Mutating a Minibinder Against a Bacterial Orf3-like Protein

The target is a bacterial plasmid pRiA4b Orf3-like domain-containing protein.

Target sequence: MKAYIFKVSLFYSKRIYRRIACLGSQSLDDLHQAIFSAFDRYDEHLYSFYFPSKSTQSMRLIRSSVQYSHPMALDGMTYHEQHDATGVSIESLGLLEKQKIYYLFDYGDKWWHEVTYEGIKDCKEKEYPSVLLKKGDSPEQYPDVDEYE

Starting binder sequence: RPISRLLAYALLDDMALPGERRLAFMRARGEDVVRAAGLYETPDGRFRLIHVVVTDSSISEVVEFYPDEDRARADFRARAAEYPDGVVRIRRPR

This is the structural model for those sequences.
């Protein structure tokens, strides 16, 4: 089965990463759900994918780029071009091999990830999205937090 | 019209302002109401407590500022205690 391959690393700790396979018909929201699970997160939050027009590690340039966000993060009148992440298929994005995009999870605690598109490969997974590889332990979602229930 | 389970997370994420550090949050979801609270350290060294309640027909928001972290944390806990079925996360002091 043809799958789109993504290497997803923590922006500030790139040795911690996951490799994820998605179908081209799946959305950026499906990719988000796969990343969320692959990093062992348990509380849902808003998210965005940022598409800088040229290669950059500048957070200022990344934050001002075209974004695809959780539907509840859309305000319809923004200074930045913003789209619904559930309404776009991965294959429609026209990603170039080795292209980097950036995923922000939790606008309050700001978990940034670098997402590298690695191309299309033949995969034999039982379901998609699928985590092909995990490197490094997942950080706790809320480090140094006392929980009440 | 319908309050989704994701609205509580959206409220939490929309509350943060640029440059703030989140010290605590609470969310509680009832059948017809969503409540969220956040405590933030501001860049100028104050502490901002924000509490939002959303129903089908209204959004209410209360914002308070504190110069003292211990007082701000105490008031956050008092707010969170009003909703014992809520999820509360409190970051330990540095």
């Amino acid at each position: 089965m043809k799958a789109y391959i993504f290497k997803v690393s923590l922006f500030y700790s790139k040795r911690i990463y996951r490799r994820i396979a998605c179908l081209g018909s799946q959305s950026l929201d499906d990719l988000h759900q796969a990343i969320f699970s692959a990093f062992d997160r348990y509380d849902e939050h808003l998210y965005s994918f940022y598409f800088p027009s040229k290669s950059t590690q500048s957070m200022r340039l990344i934050r001002s780029s075209v974004q695809y966000s959780h539907p509840m993060a859309l305000d319809g009148m923004t200074y930045h071009e913003q789209h619904d992440a559930t309404g776009v298929s991965i294959e429609s994005l026209g990603l170039l091999e080795k292209q980097k995009i950036y995923y922000l999870f939790d606008y309050g605690d700001k978990w940034w990830h670098e997402v590298t598109y690695e191309g299309i490969k033949d995969c034999k997974e039982k379901e998609y999205p699928s985590v092909l590889l995990k490197k490094g332990d997942s950080p706790e979602q809320y480090p140094d937090v006392d929980e009440y229930e | 019209r319908p309050i989704s389970r994701l609205l509580a997370y959206a409220l939490l994420d929309d509350m943060a302002l640029p440059g703030e550090r989140r010290l605590a949050f609470m969310r509680a979801r009832g059948e017809d109401v969503v409540r969220a609270a956040g405590l933030y350290e501001t860049p100028d060294g104050r502490f901002r407590l924000i509490h939002v309640v959303v129903t089908d027909s209204s959004i209410s928001e209360v914002v308070e500022f504190y110069p003292d972290e211990d007082r701000a944390r105490a008031d956050f806990r008092a707010r969170a205690a009003e909703y014992p079925d809520g999820v509360v996360r409190i970051r330990r002091p540095r």

All structures and binding effects described here come from computation rather than measurement.

If arginine is put in place of the binder's Tyr9 and isoleucine in place of Val87, the binder is predicted to bind better. Tyr9, in the first helix, lies against the target's Asp43 and Glu44. Arginine forms a salt bridge with Asp43, which the binder's Arg89 gives up, and a hydrogen bond to the Glu44 backbone. Ile87, in the fifth strand, makes no steady contact, so matching a positive charge to an acidic loop is the likelier source of the gain. Both mutations enter the parent sequence, the best design so far.

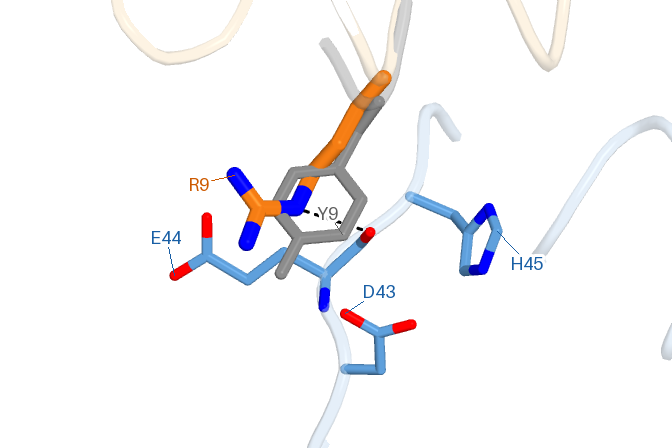
Arginine in place of Tyr9 near target Asp43, Glu44 and His45, with the old side chain gray, the new one orange and target residues blue. Here and below, any dashes link polar atoms that lie close in one sampled model; only those that persist from model to model count as bonds in the text.

Glycine in place of Ala10, with leucine in place of Glu20, is predicted to be very harmful to binding. The variant cannot be placed reliably on the target. In the parent sequence, Ala10 rests against the target's Leu46 and Met72, while Glu20, in a loop, grazes target Lys110. Glycine removes a nonpolar methyl group and tends to loosen helices, which may explain the loss, although the loop mutation could contribute.

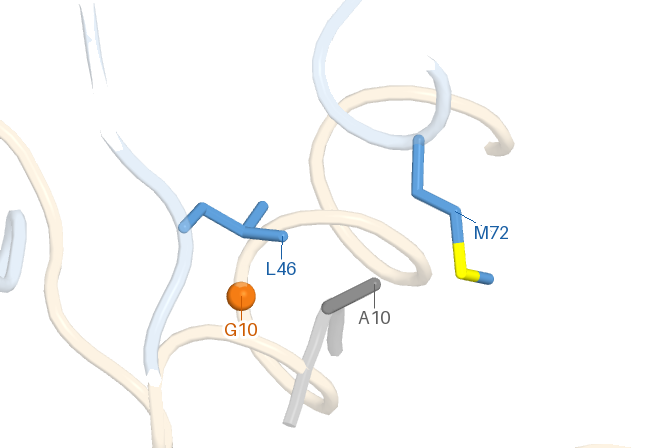
Glycine in place of Ala10, laid onto the parent's pose, with target Leu46 and Met72.

If the binder takes alanine in place of Ser4 and valine in place of Ile90, the complex is expected to form far less readily. Again no dependable binding arrangement emerges. Ser4 has no steady target contact, whereas Ile90, in the fifth strand, leans on the target's Tyr148 and pairs its backbone with Asp146. Valine could offer the same backbone bond, so the contacts hardly explain so large a loss.

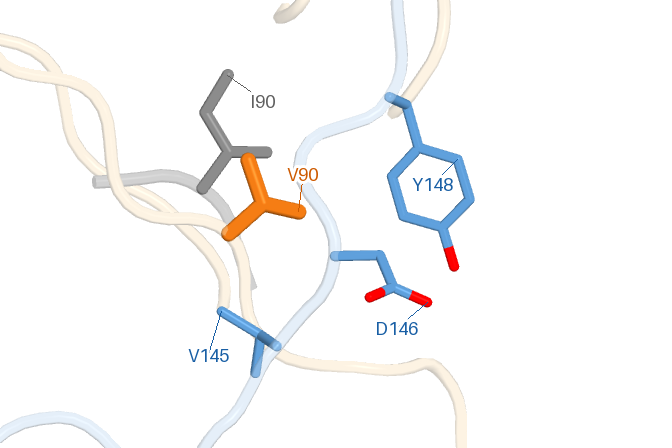
Valine in place of Ile90, with target Val145, Asp146 and Tyr148.

The predicted effect of methionine in place of Ser4 and tyrosine in place of Ala81, judged against the parent sequence, is a large reduction in binding. Neither position, one near the binder's amino terminus and one in its second helix, touches the target steadily before or after. The contacts leave this result unexplained.

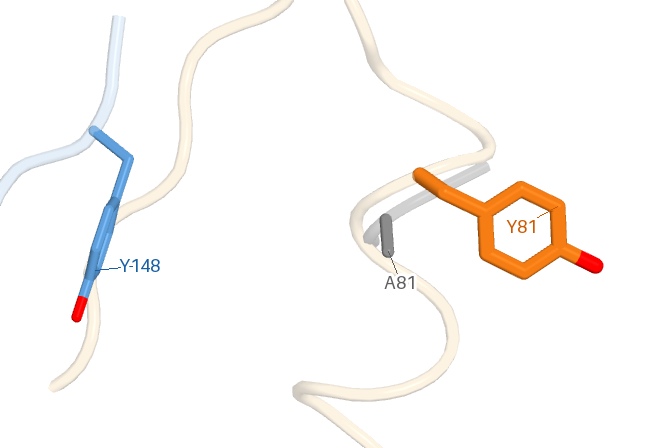
Tyrosine in place of Ala81, with target Tyr148.

With phenylalanine in place of Leu6 and aspartate in place of Gly19, the binder is predicted to bind far better. Leu6, in the first helix, touches the target's Met72; the broader ring also reaches Glu44, His45, Leu46 and His70. Asp19 gives a previously unengaged loop position a salt bridge with target Arg63, and the binder's Leu17 gains a backbone hydrogen bond to target Lys110. Wider packing and charge pairing may both help. This variant becomes the parent sequence.

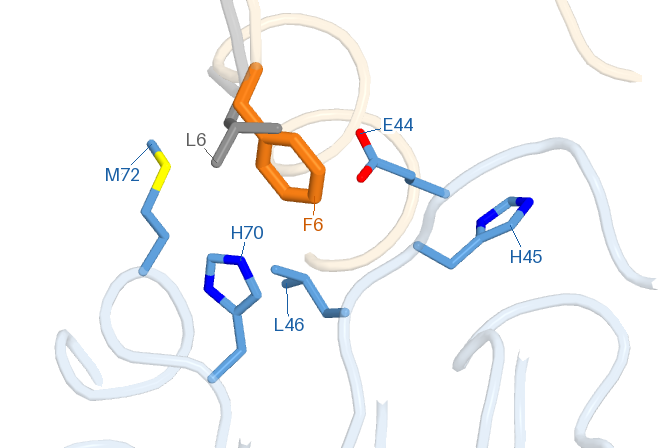
Phenylalanine in place of Leu6, with target Glu44, His45, Leu46, His70 and Met72.

For binding, proline in place of Leu11 together with alanine in place of Asp14 is predicted to be strongly detrimental. Position 11 makes no steady contact either way, and alanine loses Asp14's faint touch on the target's Leu46 and Met72. The binder shifts, and its Phe6 leaves target Glu44, His45 and His70. Proline lacks the amide hydrogen needed within a helix, so distortion of the first helix is a plausible cause.

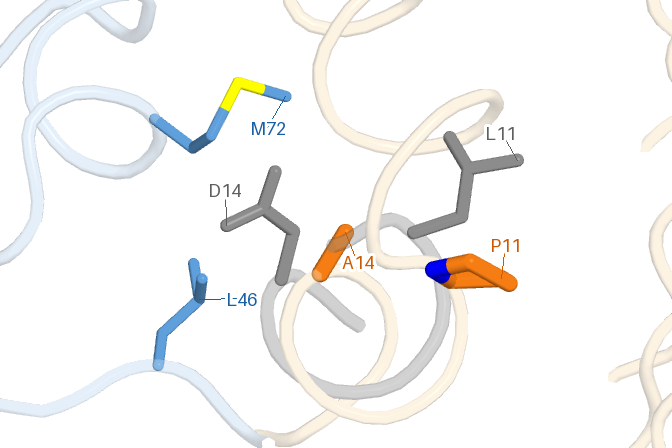
Proline in place of Leu11 and alanine in place of Asp14, with target Leu46 and Met72.

If the binder receives leucine in place of Asp14 and arginine in place of Leu17, the complex should form more readily, according to the prediction. Where aspartate only skims a nonpolar patch, Leu14 settles against the target's Leu46 and Ala73, a better chemical match. Arg17 keeps the backbone bond to target Lys110, and the binder's Arg9 and Phe25 gain contact with target His45. Leucine offers the more visible explanation, though its effect is not isolated. Both mutations join the parent sequence.

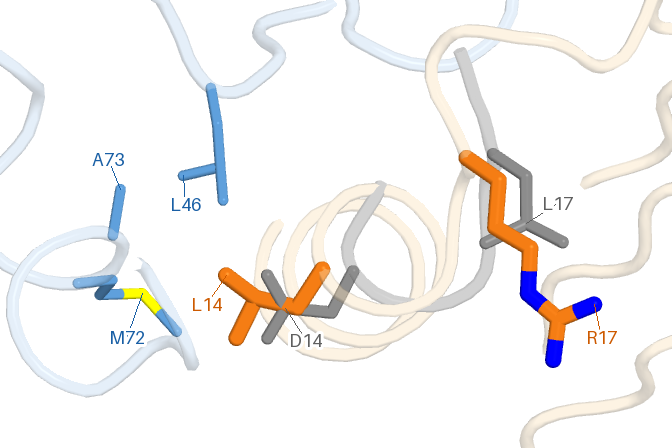
Leucine in place of Asp14 and arginine in place of Leu17, with target Leu46, Met72 and Ala73.

The computed effect of valine in place of Ala16 and isoleucine in place of Arg27 is a reduction in binding. Valine extends the loop's contact from the target's Tyr107 to Gly108, but neighboring Arg17 loses its bond to target Lys110. In the first strand, isoleucine cannot replace Arg27's salt bridge with target Asp43. These lost polar links probably outweigh the added contacts.

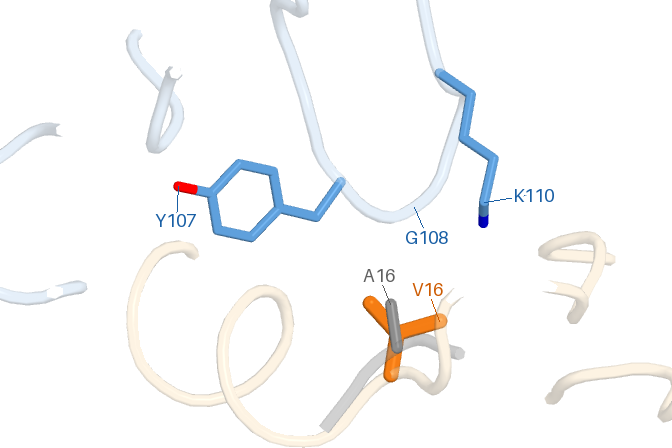
Valine in place of Ala16, with target Tyr107, Gly108 and Lys110.

If glutamine is put in place of Ala16 and asparagine in place of Arg22, the binder is expected to bind far worse. Arg22, in the first strand, lies against the target's Gly108 and forms salt bridges with Asp106 and Asp109. The short, neutral asparagine keeps none of these. Gln16 trades target Tyr107 for Gly108, and Arg17's backbone bond again disappears, suggesting that position 16 has little room to spare.

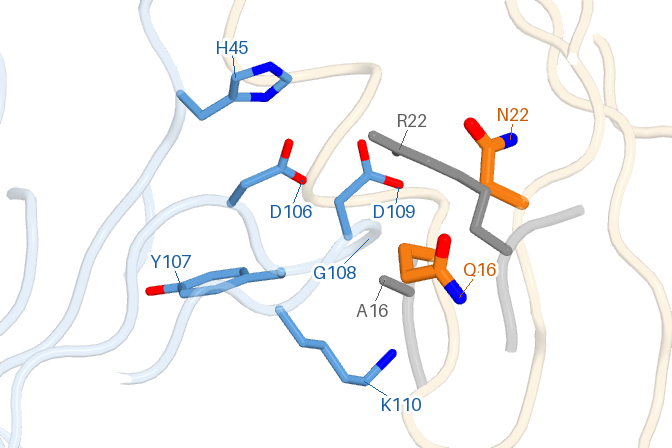
Asparagine in place of Arg22 and glutamine in place of Ala16, with target Asp106, Tyr107, Gly108 and Asp109.

Serine in place of Glu20, combined with tyrosine in place of Arg22, is computed to be very damaging to binding. Ser20 preserves Glu20's backbone bond to the target's Lys110. Tyr22 touches target Gly108 and Asp109 but forms no salt bridges, and the binder moves on the target. Bulk appears to be a poor substitute for charge here.

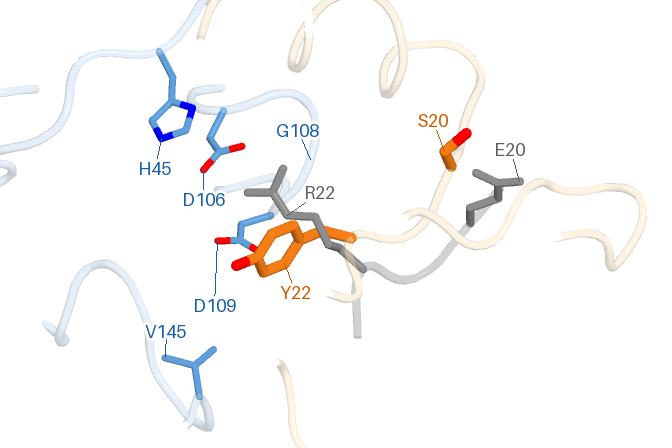
Tyrosine in place of Arg22 and serine in place of Glu20, with target Asp106, Gly108 and Asp109.

If the binder takes glutamate in place of Leu7 and tyrosine in place of Arg22, the complex is predicted to form much less readily. Either residue at position 7 merely brushes the target's Met72. Tyr22 touches only target Asp109, the binder shifts, and its Phe25 and Arg27 lose their partners. A similar outcome with a different companion mutation strengthens the case that Arg22 anchors the interface.

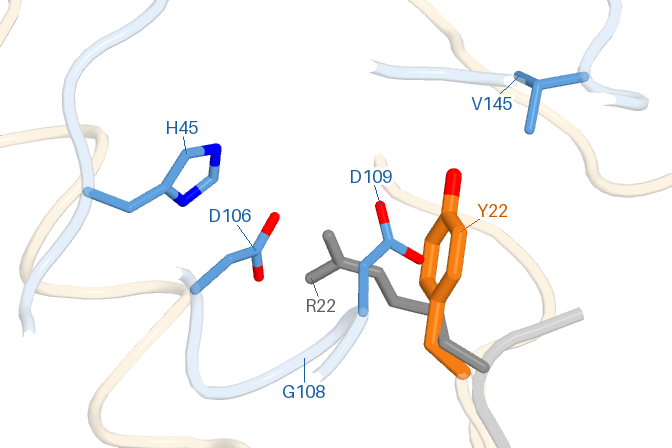
Tyrosine in place of Arg22, with target Asp106, Gly108 and Asp109.

The modelled effect of tyrosine in place of both Phe25 and Ile90 is weaker binding. Tyr25, in the first strand, retains contact with the target's His45 and Tyr142, and position 90 remains at the fringe. Elsewhere, the binder's Ile87 leaves target Tyr42 and Tyr142, and its Arg89 loses a salt bridge with target Asp109. The larger side chains may unsettle the fifth strand.

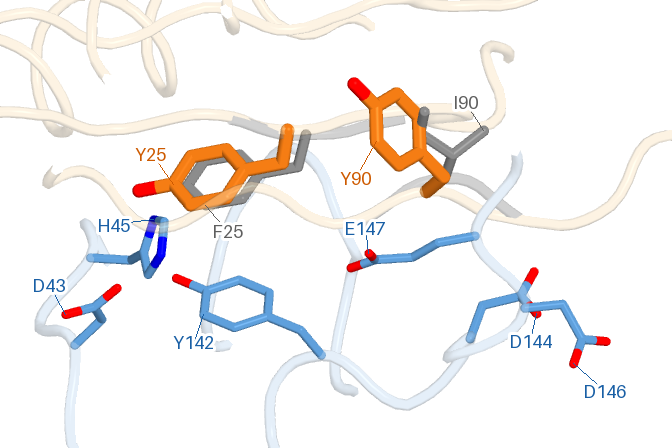
Tyrosine in place of Phe25 and of Ile90, with target His45, Tyr142 and Asp144.

With isoleucine in place of Leu7 and leucine in place of Arg17, the binder is predicted to bind worse. Local contacts hold: position 7 still grazes the target's Met72, and position 17 still bonds through its backbone to Lys110. However, the binder's Arg9 loses close contact with target Asp43 and His45, and its bond to the Glu44 backbone. Isoleucine may suit the helix less well, or Arg17's charge may help against this acidic surface.

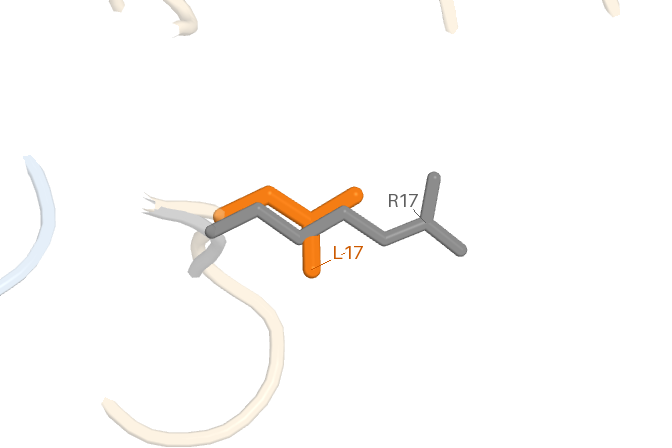
Leucine in place of Arg17, with no target residue near enough to be drawn.

For binding, leucine in place of both Phe6 and Ile87 is predicted to be inconsequential. Leu6 keeps the target's Glu44, His45 and His70, losing only Leu46, and Leu87 meets target Tyr42 and Tyr142 as isoleucine does. These positions seem to need nonpolar bulk more than an exact shape, which cautions against crediting the earlier large gain to phenylalanine alone. The parent sequence is retained.

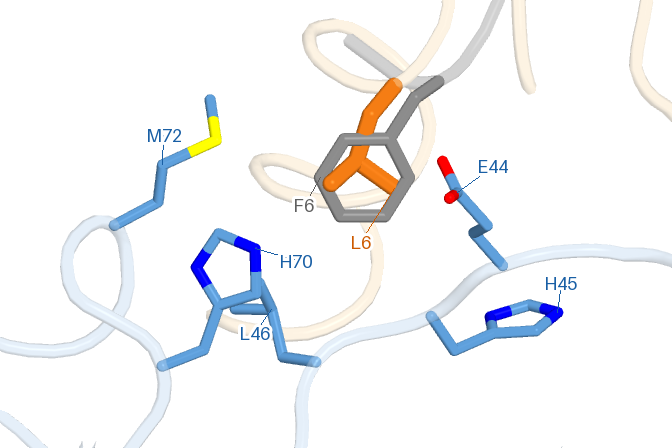
Leucine in place of Phe6, with target Glu44, His45, Leu46, His70 and Met72.

If the binder receives glutamate in place of Pro18 and serine in place of Arg22, the complex is expected to form less readily. Glu18 keeps the loop's contact with the target's Arg63 and adds a salt bridge to it. Ser22 offers only a hydrogen bond to target Asp109. These new bonds may be why the loss is milder than in the other trials that remove Arg22.

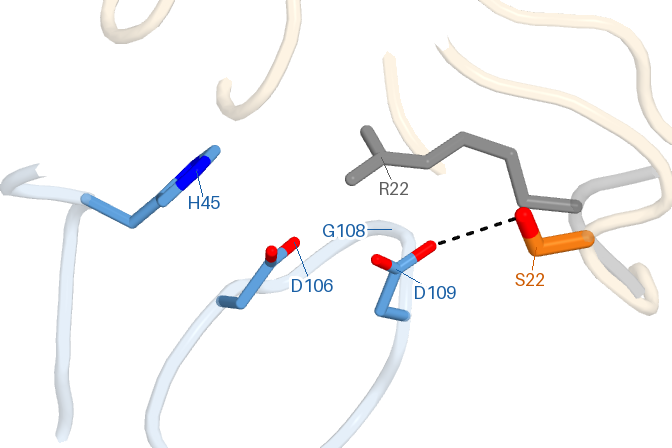
Serine in place of Arg22, with target Asp106, Gly108 and Asp109.

The predicted effect of histidine in place of Ile87 and tyrosine in place of Arg91 is a reduction in binding. His87 keeps the target's Tyr142 but loses Tyr42. Arg91, near the binder's carboxyl terminus, forms salt bridges with target Asp109 and Asp146; tyrosine instead hydrogen-bonds to Asp109 and lies against Tyr142 and Val145. The binder's Arg89 also loses its bridge to Asp109, so weakened charge pairing is a likely contributor.

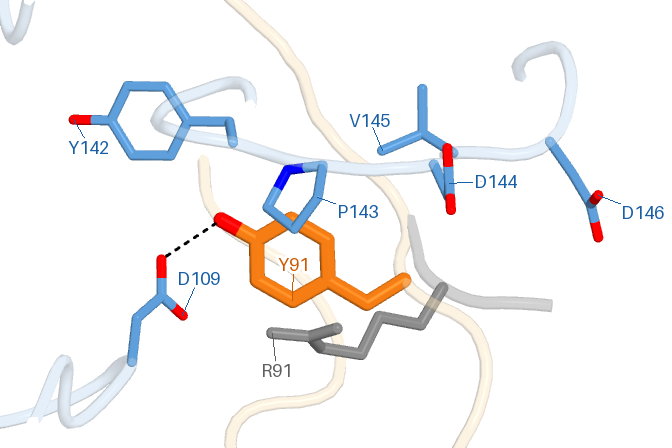
Tyrosine in place of Arg91, with target Asp109, Tyr142, Val145 and Asp146.

The best design overall comes from the seventh trial and carries Phe6, Arg9, Leu14, Arg17, Asp19 and Ile87. Its interface is modelled with confidence, and it is predicted to bind far better than the starting binder.

Final binder sequence: RPISRFLARALLDLMARPDERRLAFMRARGEDVVRAAGLYETPDGRFRLIHVVVTDSSISEVVEFYPDEDRARADFRARAAEYPDGIVRIRRPR

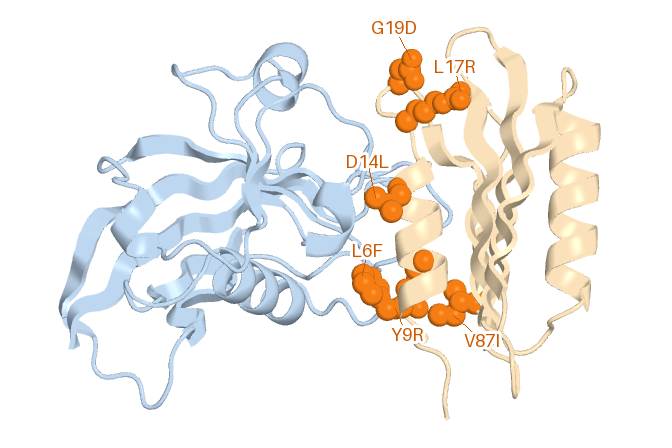
The final complex, with the target pale blue, the binder pale orange and the side chains that differ from the start as orange spheres.

Against this target, the predictions favor arginines facing the acidic loops: binder positions 9 and 27 for target Asp43, position 22 for Asp106 and Asp109, and positions 89 and 91 for Asp109 and its surroundings. They also favor nonpolar side chains, with phenylalanine or leucine at 6, alanine at 10 and leucine at 14 around the target's Leu46, His70 and Ala73, and phenylalanine at 25 and isoleucine or leucine at 87 beside its Tyr142. Because the mutations come in pairs, these preferences remain inferences. The changes they suggest avoiding are glycine or proline within the first helix, larger residues at 16 and, most consistently, a neutral residue in place of Arg22.